Engineer: The target is a DUF739 family protein from Gemella: MKKIEFDYSKLKGRIKEKNLTLYEFSNLANIGRTALYAKLERNGEFTESEMFRICEVLDIPLKDVSSYFFTKVVR

The starting nanobody, numbered sequentially along its chain, is: QVQLQESGGGLVQAGGSLRLSCVASGRHARIVITVWFRQAPGKERKFVAAILSTRTEYAESVKGRFTISRDNAKNTVHLQMNSLKPEDTAVYYCHSVFSALREHYWGKGTQVTVSS

Folding the sequences together gives this model.
């Protein structure tokens, strides 16, 4: 079974739009720096509670959650 | 294999109510987030309501009239639609993401028609 790969470019861009470093964002989102890097750069997963918190921190409307967390990489 | 099925659509007079359901079926699929959209003929799909955990959001056009809720035990999301208007006429779609599959799915849609 092929593992689905997600593109987090939009999420990373939103972090930059909010003028946050990954260190600052990891603290606000309550996700360890190593874990955050693995999620963003090595096809990691966000939990429901992590996504809820991230949407609060980054001011992301729920209607847009799929574009931030569940955009498939097309190859 | 996971499937989403919308139900509860139909024809109703203006001022009436309908309750839509979006039911996930399949092996242990747990809904993470559900977004309801609607699409009138010839128009683009528009946001209606969303639920993630305990957080809900609504389009301004439906705020105060529609209520989204989630029943985790039944793996079901409901959209209670009150005070319906002809402008609410559309095909309503649920779009859900499931924790176990890291995938998102669209339902086939359910028609809601509000007569004046």
């Amino acid at each position: 079974m092929k593992k689905i790969e997600f593109d987090y470019s939009k999420l990373k861009g939103r972090i930059k739009e909010k003028n946050l470093t990954l260190y600052e964002f990891s603290n606000l989102a309550n996700i360890g720096r190593t874990a955050l890097y693995a999620k963003l750069e090595r096809n990691g997963e966000f939990t429901e509670s992590e996504m809820f918190r991230i949407c609060e921190v980054l001011d992301i409307p729920l209607k847009d959650v799929s574009s931030y967390f569940f955009t498939k990489v097309v190859r | 294999q996971v499937q989403l099925q919308e139900s509860g659509g139909g024809l109703v007079q203006a001022g009436g109510s309908l309750r839509l359901s979006c039911v996930a079926s399949g092996r242990h699929a747990r809904i993470v987030i559900t977004v309801w959209f609607r699409q009138a003929p010839g128009k683009e799909r528009k946001f209606v309501a969303a639920i993630l955990s305990t957080r809900t959001e609504y389009a301004e056009s439906v705020k105060g009239r529609f209520t989204i809720s989630r029943d985790n035990a039944k793996n079901t999301v409901h959209l209670q639609m009150n005070s319906l208007k002809p402008e609410d006429t559309a095909v309503y779609y649920c779009h859900s993401v499931f924790s176990a599959l890291r995938e998102h799915y669209w339902g086939k849609g359910t028609q809601v028609t509000v007569s004046s």

Analyst: All structures and binding effects here are computed, so they are plausible estimates rather than measurements.

Engineer: True or false: Ile33→Phe with Glu57→Arg makes the nanobody a weaker binder.

Analyst: True, it is predicted to be weaker, so the starting design remains our reference. Binder Ile33 originally touches target Val65, while binder Glu57 rests on target Pro61 and Leu62 and hydrogen-bonds to the latter's backbone. The variant cannot be placed reliably, and neither substitution can be singled out.

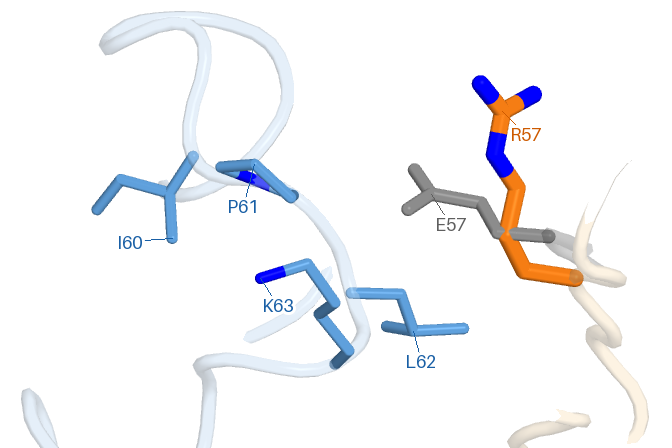
Glu57→Arg near target Pro61 and Leu62, with the old side chain gray, the new one orange and target residues blue. Each close-up shows one of several predicted models, with close polar atoms joined by dashes; the discussion ignores those that don't recur across predictions.

Engineer: Would Arg102→Ile in CDR3 be expected to raise or lower binding?

Analyst: Neither; predicted binding barely shifts, and the reference stays. Arginine forms a salt bridge with target Glu45 and touches Phe6. Isoleucine instead lies against target Ile4, Phe6, Phe70, Thr71 and Lys72, so wider packing may offset the lost charge pair.

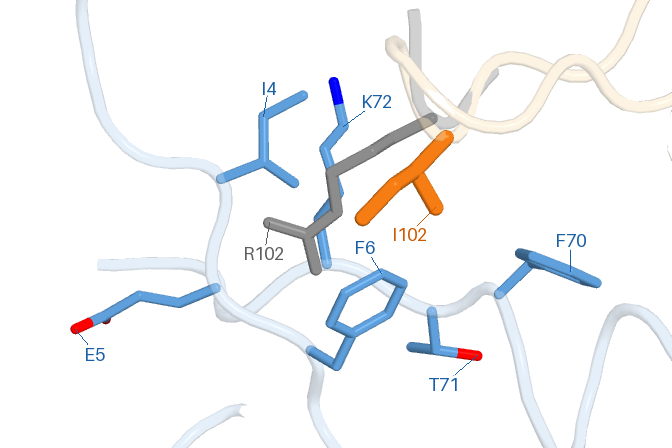
Arg102→Ile near target Ile4, Phe6 and Phe70, with the old binder laid onto the new pose.

Engineer: Would His104→Gln be preferred over the reference?

Analyst: Yes, it is predicted to bind better and becomes the reference. Both CDR3 residues hydrogen-bond to target Phe70's backbone, but packing shifts from Phe70 to target Ser66. Binder Arg102 also gains contacts with target Phe46 and Phe70. A flexible amide may fit here more easily than a ring.

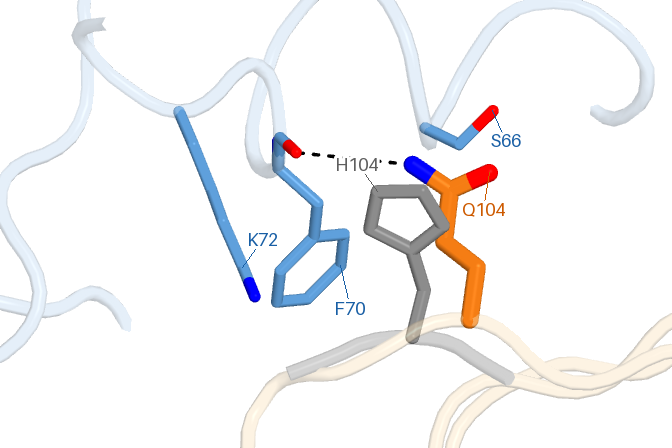
His104→Gln beside target Ser66 and Phe70.

Engineer: Suppose Thr54→Phe and Gln104→Tyr were present. Would the binder be poorer?

Analyst: Yes, poorer in the prediction. Thr54 in CDR2 only grazes target Phe52, and phenylalanine finds no lasting contact. Tyr104 touches target Phe70 but gives up the backbone hydrogen bond and the Ser66 contact, which may explain the decline.

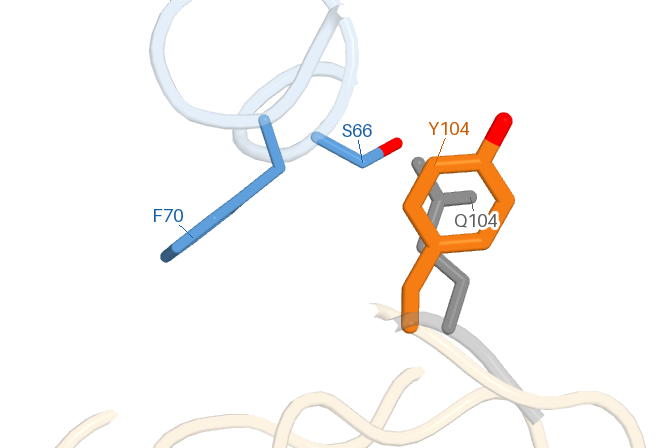
Gln104→Tyr beside target Ser66 and Phe70.

Engineer: Do Thr54→Ile, Glu57→Tyr and Gln104→Asn make the association less stable?

Analyst: Yes, it is predicted to be far less stable. In the reference, binder Glu57 and Gln104 hydrogen-bond to the target backbone at Leu62 and Phe70. A bulky ring and a shorter amide could disrupt both bonds, but the variant's placement is too uncertain to tell.

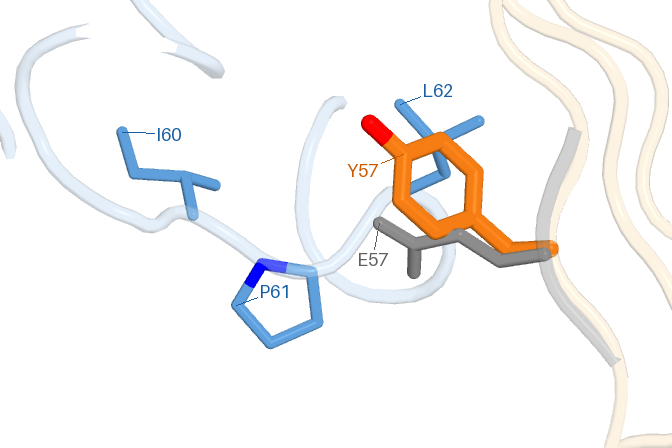
Glu57→Tyr near target Pro61 and Leu62, with the variant laid onto the reference pose.

Engineer: True or false: Leu52→Phe with Ser53→Arg in CDR2 weakens binding.

Analyst: False, predicted binding strengthens, and both enter the reference. Binder Phe52 keeps leucine's contacts with target Met51 and Leu62 and adds target Glu48 and Phe52. Where serine simply rests on target Glu48 and Phe52, Arg53 forms a salt bridge with Glu48 and a hydrogen bond with Ser49. Fuller packing and polar pairing plausibly outweigh binder Arg70's lost bridge to Glu48.

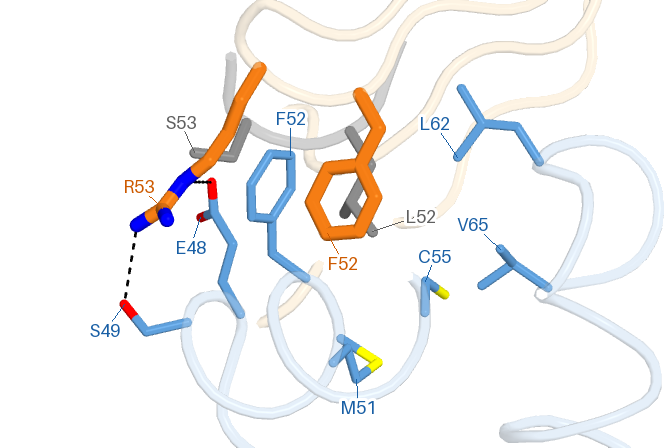
Leu52→Phe and Ser53→Arg against target Glu48, Ser49, Met51, Phe52 and Leu62.

Engineer: Would Arg53→Ile with Arg55→Phe raise or lower binding?

Analyst: Lower it, the prediction suggests. Ile53 touches target Glu48 but cannot keep the salt bridge or the bond to Ser49. Phe55 retains contact with target Phe52, losing arginine's Leu62 contact and its hydrogen bond to Ile60's backbone. Hydrophobic bulk seems a poor replacement for these polar links.

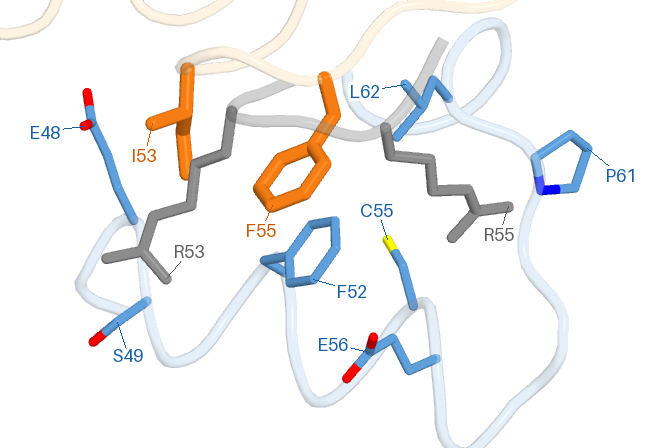
Arg53→Ile and Arg55→Phe near target Glu48, Ser49, Phe52 and Leu62.

Engineer: Would a design with Val35→Ile and Arg55→Lys be preferred?

Analyst: No, the reference is predicted to bind better. Either residue at CDR1 position 35 touches target Lys63. Lys55 preserves charge and packing but loses the bond to target Ile60, suggesting that arginine's guanidinium group matters. Binder Glu103 also loses its salt bridge to target Lys72.

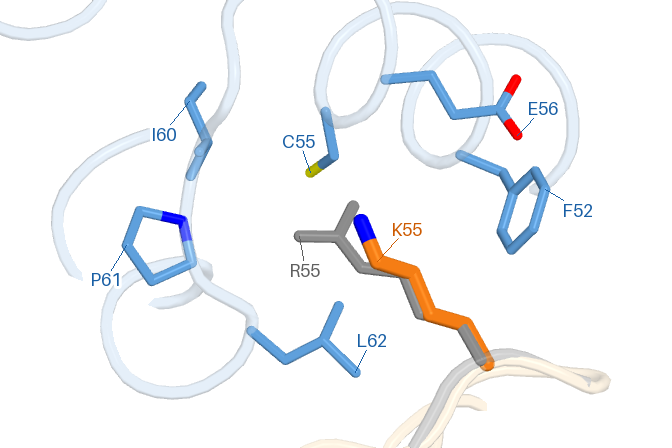
Arg55→Lys near target Phe52, Ile60 and Leu62.

Engineer: Suppose Glu103→Leu were present. Would binding suffer?

Analyst: No, it is modelled as about equally good, and the reference stays. This CDR3 position trades its salt bridge with target Lys72 for a glancing contact with Ile4, so that bridge appears dispensable.

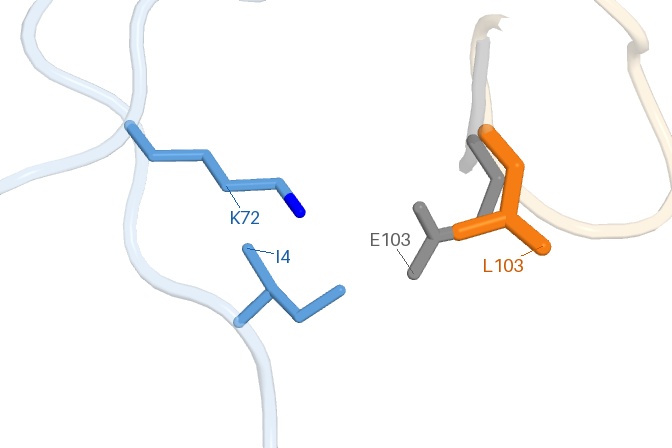
Glu103→Leu near target Ile4 and Lys72.

Engineer: Do Arg30→Gln and Arg102→Pro destabilize the association?

Analyst: Yes, predicted stability falls sharply. CDR1 position 30 loses its salt bridge to target Glu48, as does binder Arg53. Pro102 touches target Phe6 and Phe70 but cannot pair with Glu45. Since isoleucine is tolerated at 102, the likelier causes are the Glu48 losses or proline's backbone constraint.

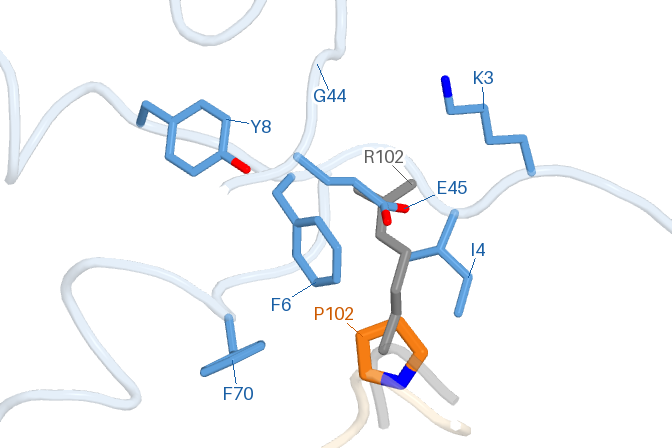
Arg102→Pro near target Phe6, Glu45 and Phe70.

Engineer: True or false: Arg55→His alone makes a weaker binder.

Analyst: True, predicted binding weakens. Histidine still touches target Phe52 but loses Leu62 and the backbone bond to Ile60. This isolates position 55 and suggests that arginine's reach and hydrogen bonding matter, consistent with the lysine and phenylalanine designs.

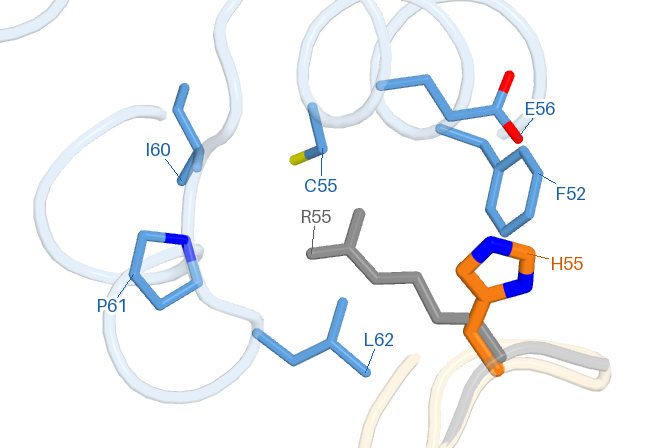
Arg55→His near target Phe52, Ile60 and Leu62.

Engineer: Would the binder substitutions Phe52→Tyr, Glu57→Phe and Arg102→Met raise or lower binding?

Analyst: They are expected to lower it greatly. They put at risk the packing around target Met51, the backbone bond to Leu62 and the bridge to Glu45, respectively. No dependable arrangement emerges, so contacts cannot identify the cause.

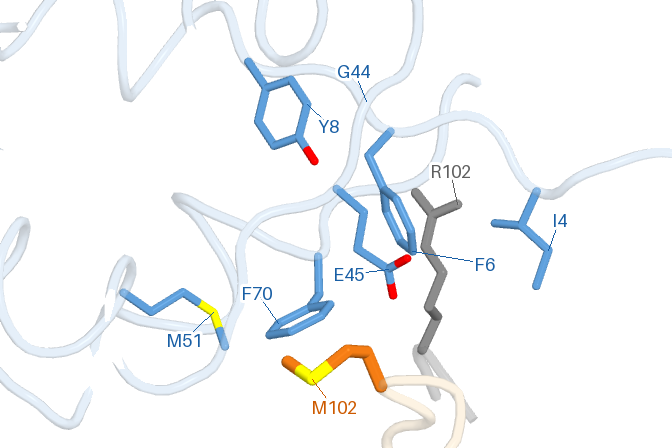
Arg102→Met near target Phe6, Glu45 and Phe70, with the variant laid onto the reference pose.

Engineer: Would Val32→Ile with Ile33→Phe in CDR1 be preferred over the reference?

Analyst: Yes, computed binding improves, making this the reference. Ile32 keeps valine's contact with target Glu48 and adds Met51, while Phe33 extends from target Val65 to Ser66 and Phe70. Binder His95 replaces Gln104 in hydrogen-bonding to Ser66. The larger side chains probably fill this partly hydrophobic surface better. Phe33 also appears in the first design, which casts suspicion on Glu57→Arg there, though the surrounding sequence differs.

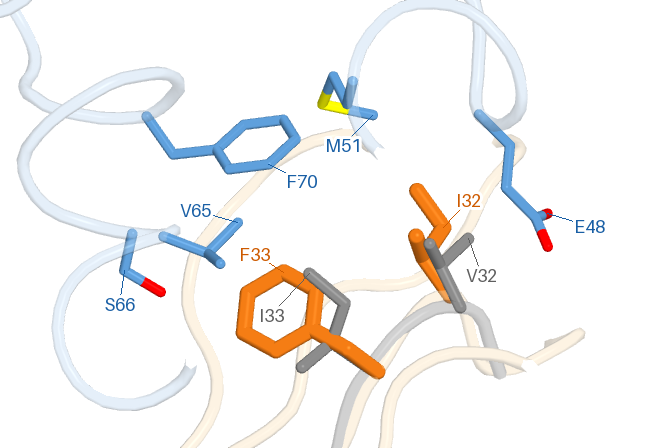
Val32→Ile and Ile33→Phe against target Glu48, Met51, Val65, Ser66 and Phe70.

Engineer: Suppose Arg53→Met and Arg55→Glu were present. Would the binder be poorer?

Analyst: Yes, according to the prediction. Both still touch target Phe52, but the hydrogen bonds to target Ser49 and Ile60 disappear, along with their packing against Glu48 and Leu62. Removing positive charge and adding an acid may also suit this glutamate-bearing helix poorly.

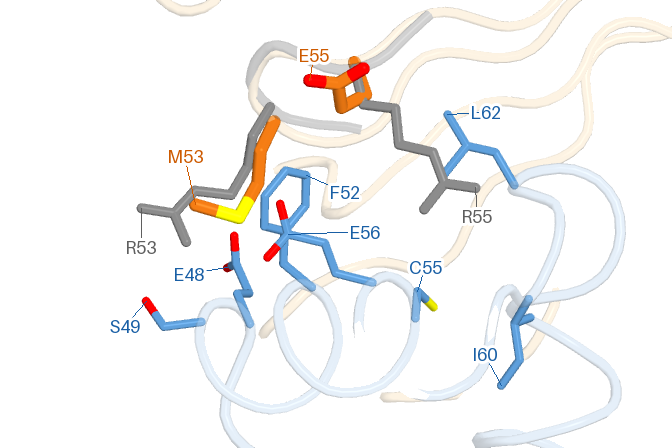
Arg53→Met and Arg55→Glu near target Glu48, Ser49, Phe52 and Ile60.

Engineer: Do Ser99→Ala and Ala100→Ser make the association less stable?

Analyst: No, predicted stability is about the same, and the reference stays. Neither CDR3 position holds a persistent target contact before or after, which fits the lack of effect.

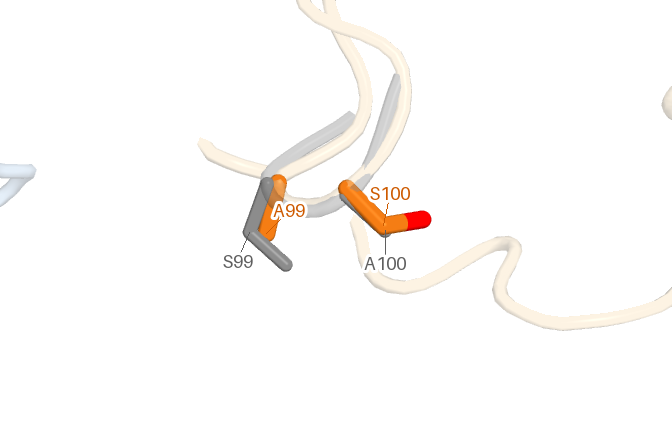
Ser99→Ala and Ala100→Ser, with no target residue close enough to draw.

Engineer: True or false: Ala29→Pro, Thr34→Ala and Ser99→Ala together weaken binding.

Analyst: False, predicted binding strengthens, and all three enter the reference. CDR1 positions 29 and 34 have no stable target contact either way, and Ala99 merely brushes target Glu48. Binder Ile32 gains target Phe70, while binder Phe52 loses Glu48. These contacts do not clearly explain the gain; a change in CDR1 shape or rigidity is one possibility.

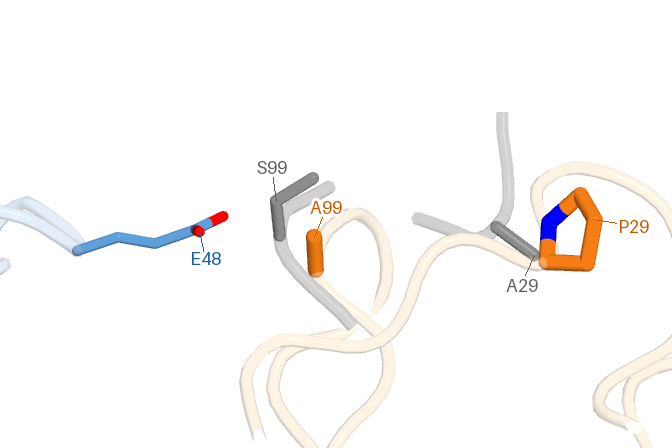
Ser99→Ala and Ala29→Pro, shown with target Glu48.

Engineer: Which design is best overall?

Analyst: This last one, predicted to bind far better than the start, with a confidently modelled interface. It carries Ala29→Pro, Val32→Ile, Ile33→Phe, Thr34→Ala, Leu52→Phe, Ser53→Arg, Ser99→Ala and His104→Gln.

Its sequence is: QVQLQESGGGLVQAGGSLRLSCVASGRHPRIIFAVWFRQAPGKERKFVAAIFRTRTEYAESVKGRFTISRDNAKNTVHLQMNSLKPEDTAVYYCHSVFAALREQYWGKGTQVTVSS

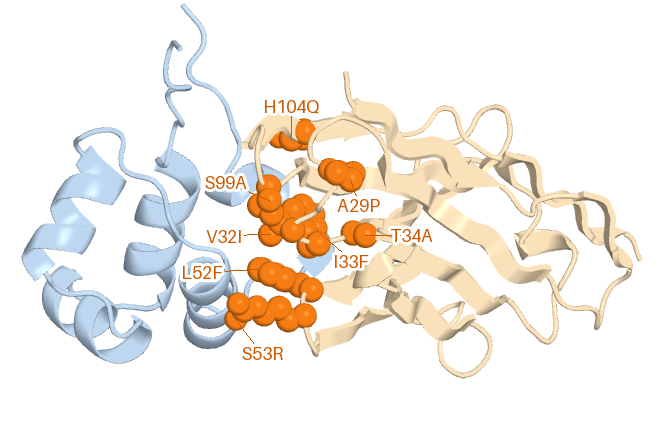
The final complex, with the target pale blue, the binder pale orange and side chains that differ from the start as orange spheres.

Engineer: What does this target want from a binder?

Analyst: The predictions favor substantial hydrophobic side chains at binder positions 32, 33 and 52, covering target Met51, Phe52, Leu62, Val65 and Phe70. Around them, they favor arginines at 30 and 53 near target Glu48 and Ser49, and hydrogen bonds to the target backbone: binder Arg55 to Ile60, Glu57 to Leu62 and Gln104 to Phe70. Binder position 102 accepts arginine or isoleucine, and 103 accepts glutamate or leucine.

They disfavor replacing binder Arg55, with histidine the clearest case. They also argue against replacing binder Glu57, removing positive charge near target Glu48, or placing proline at 102 or tyrosine at 104, although those warnings rest on combined substitutions.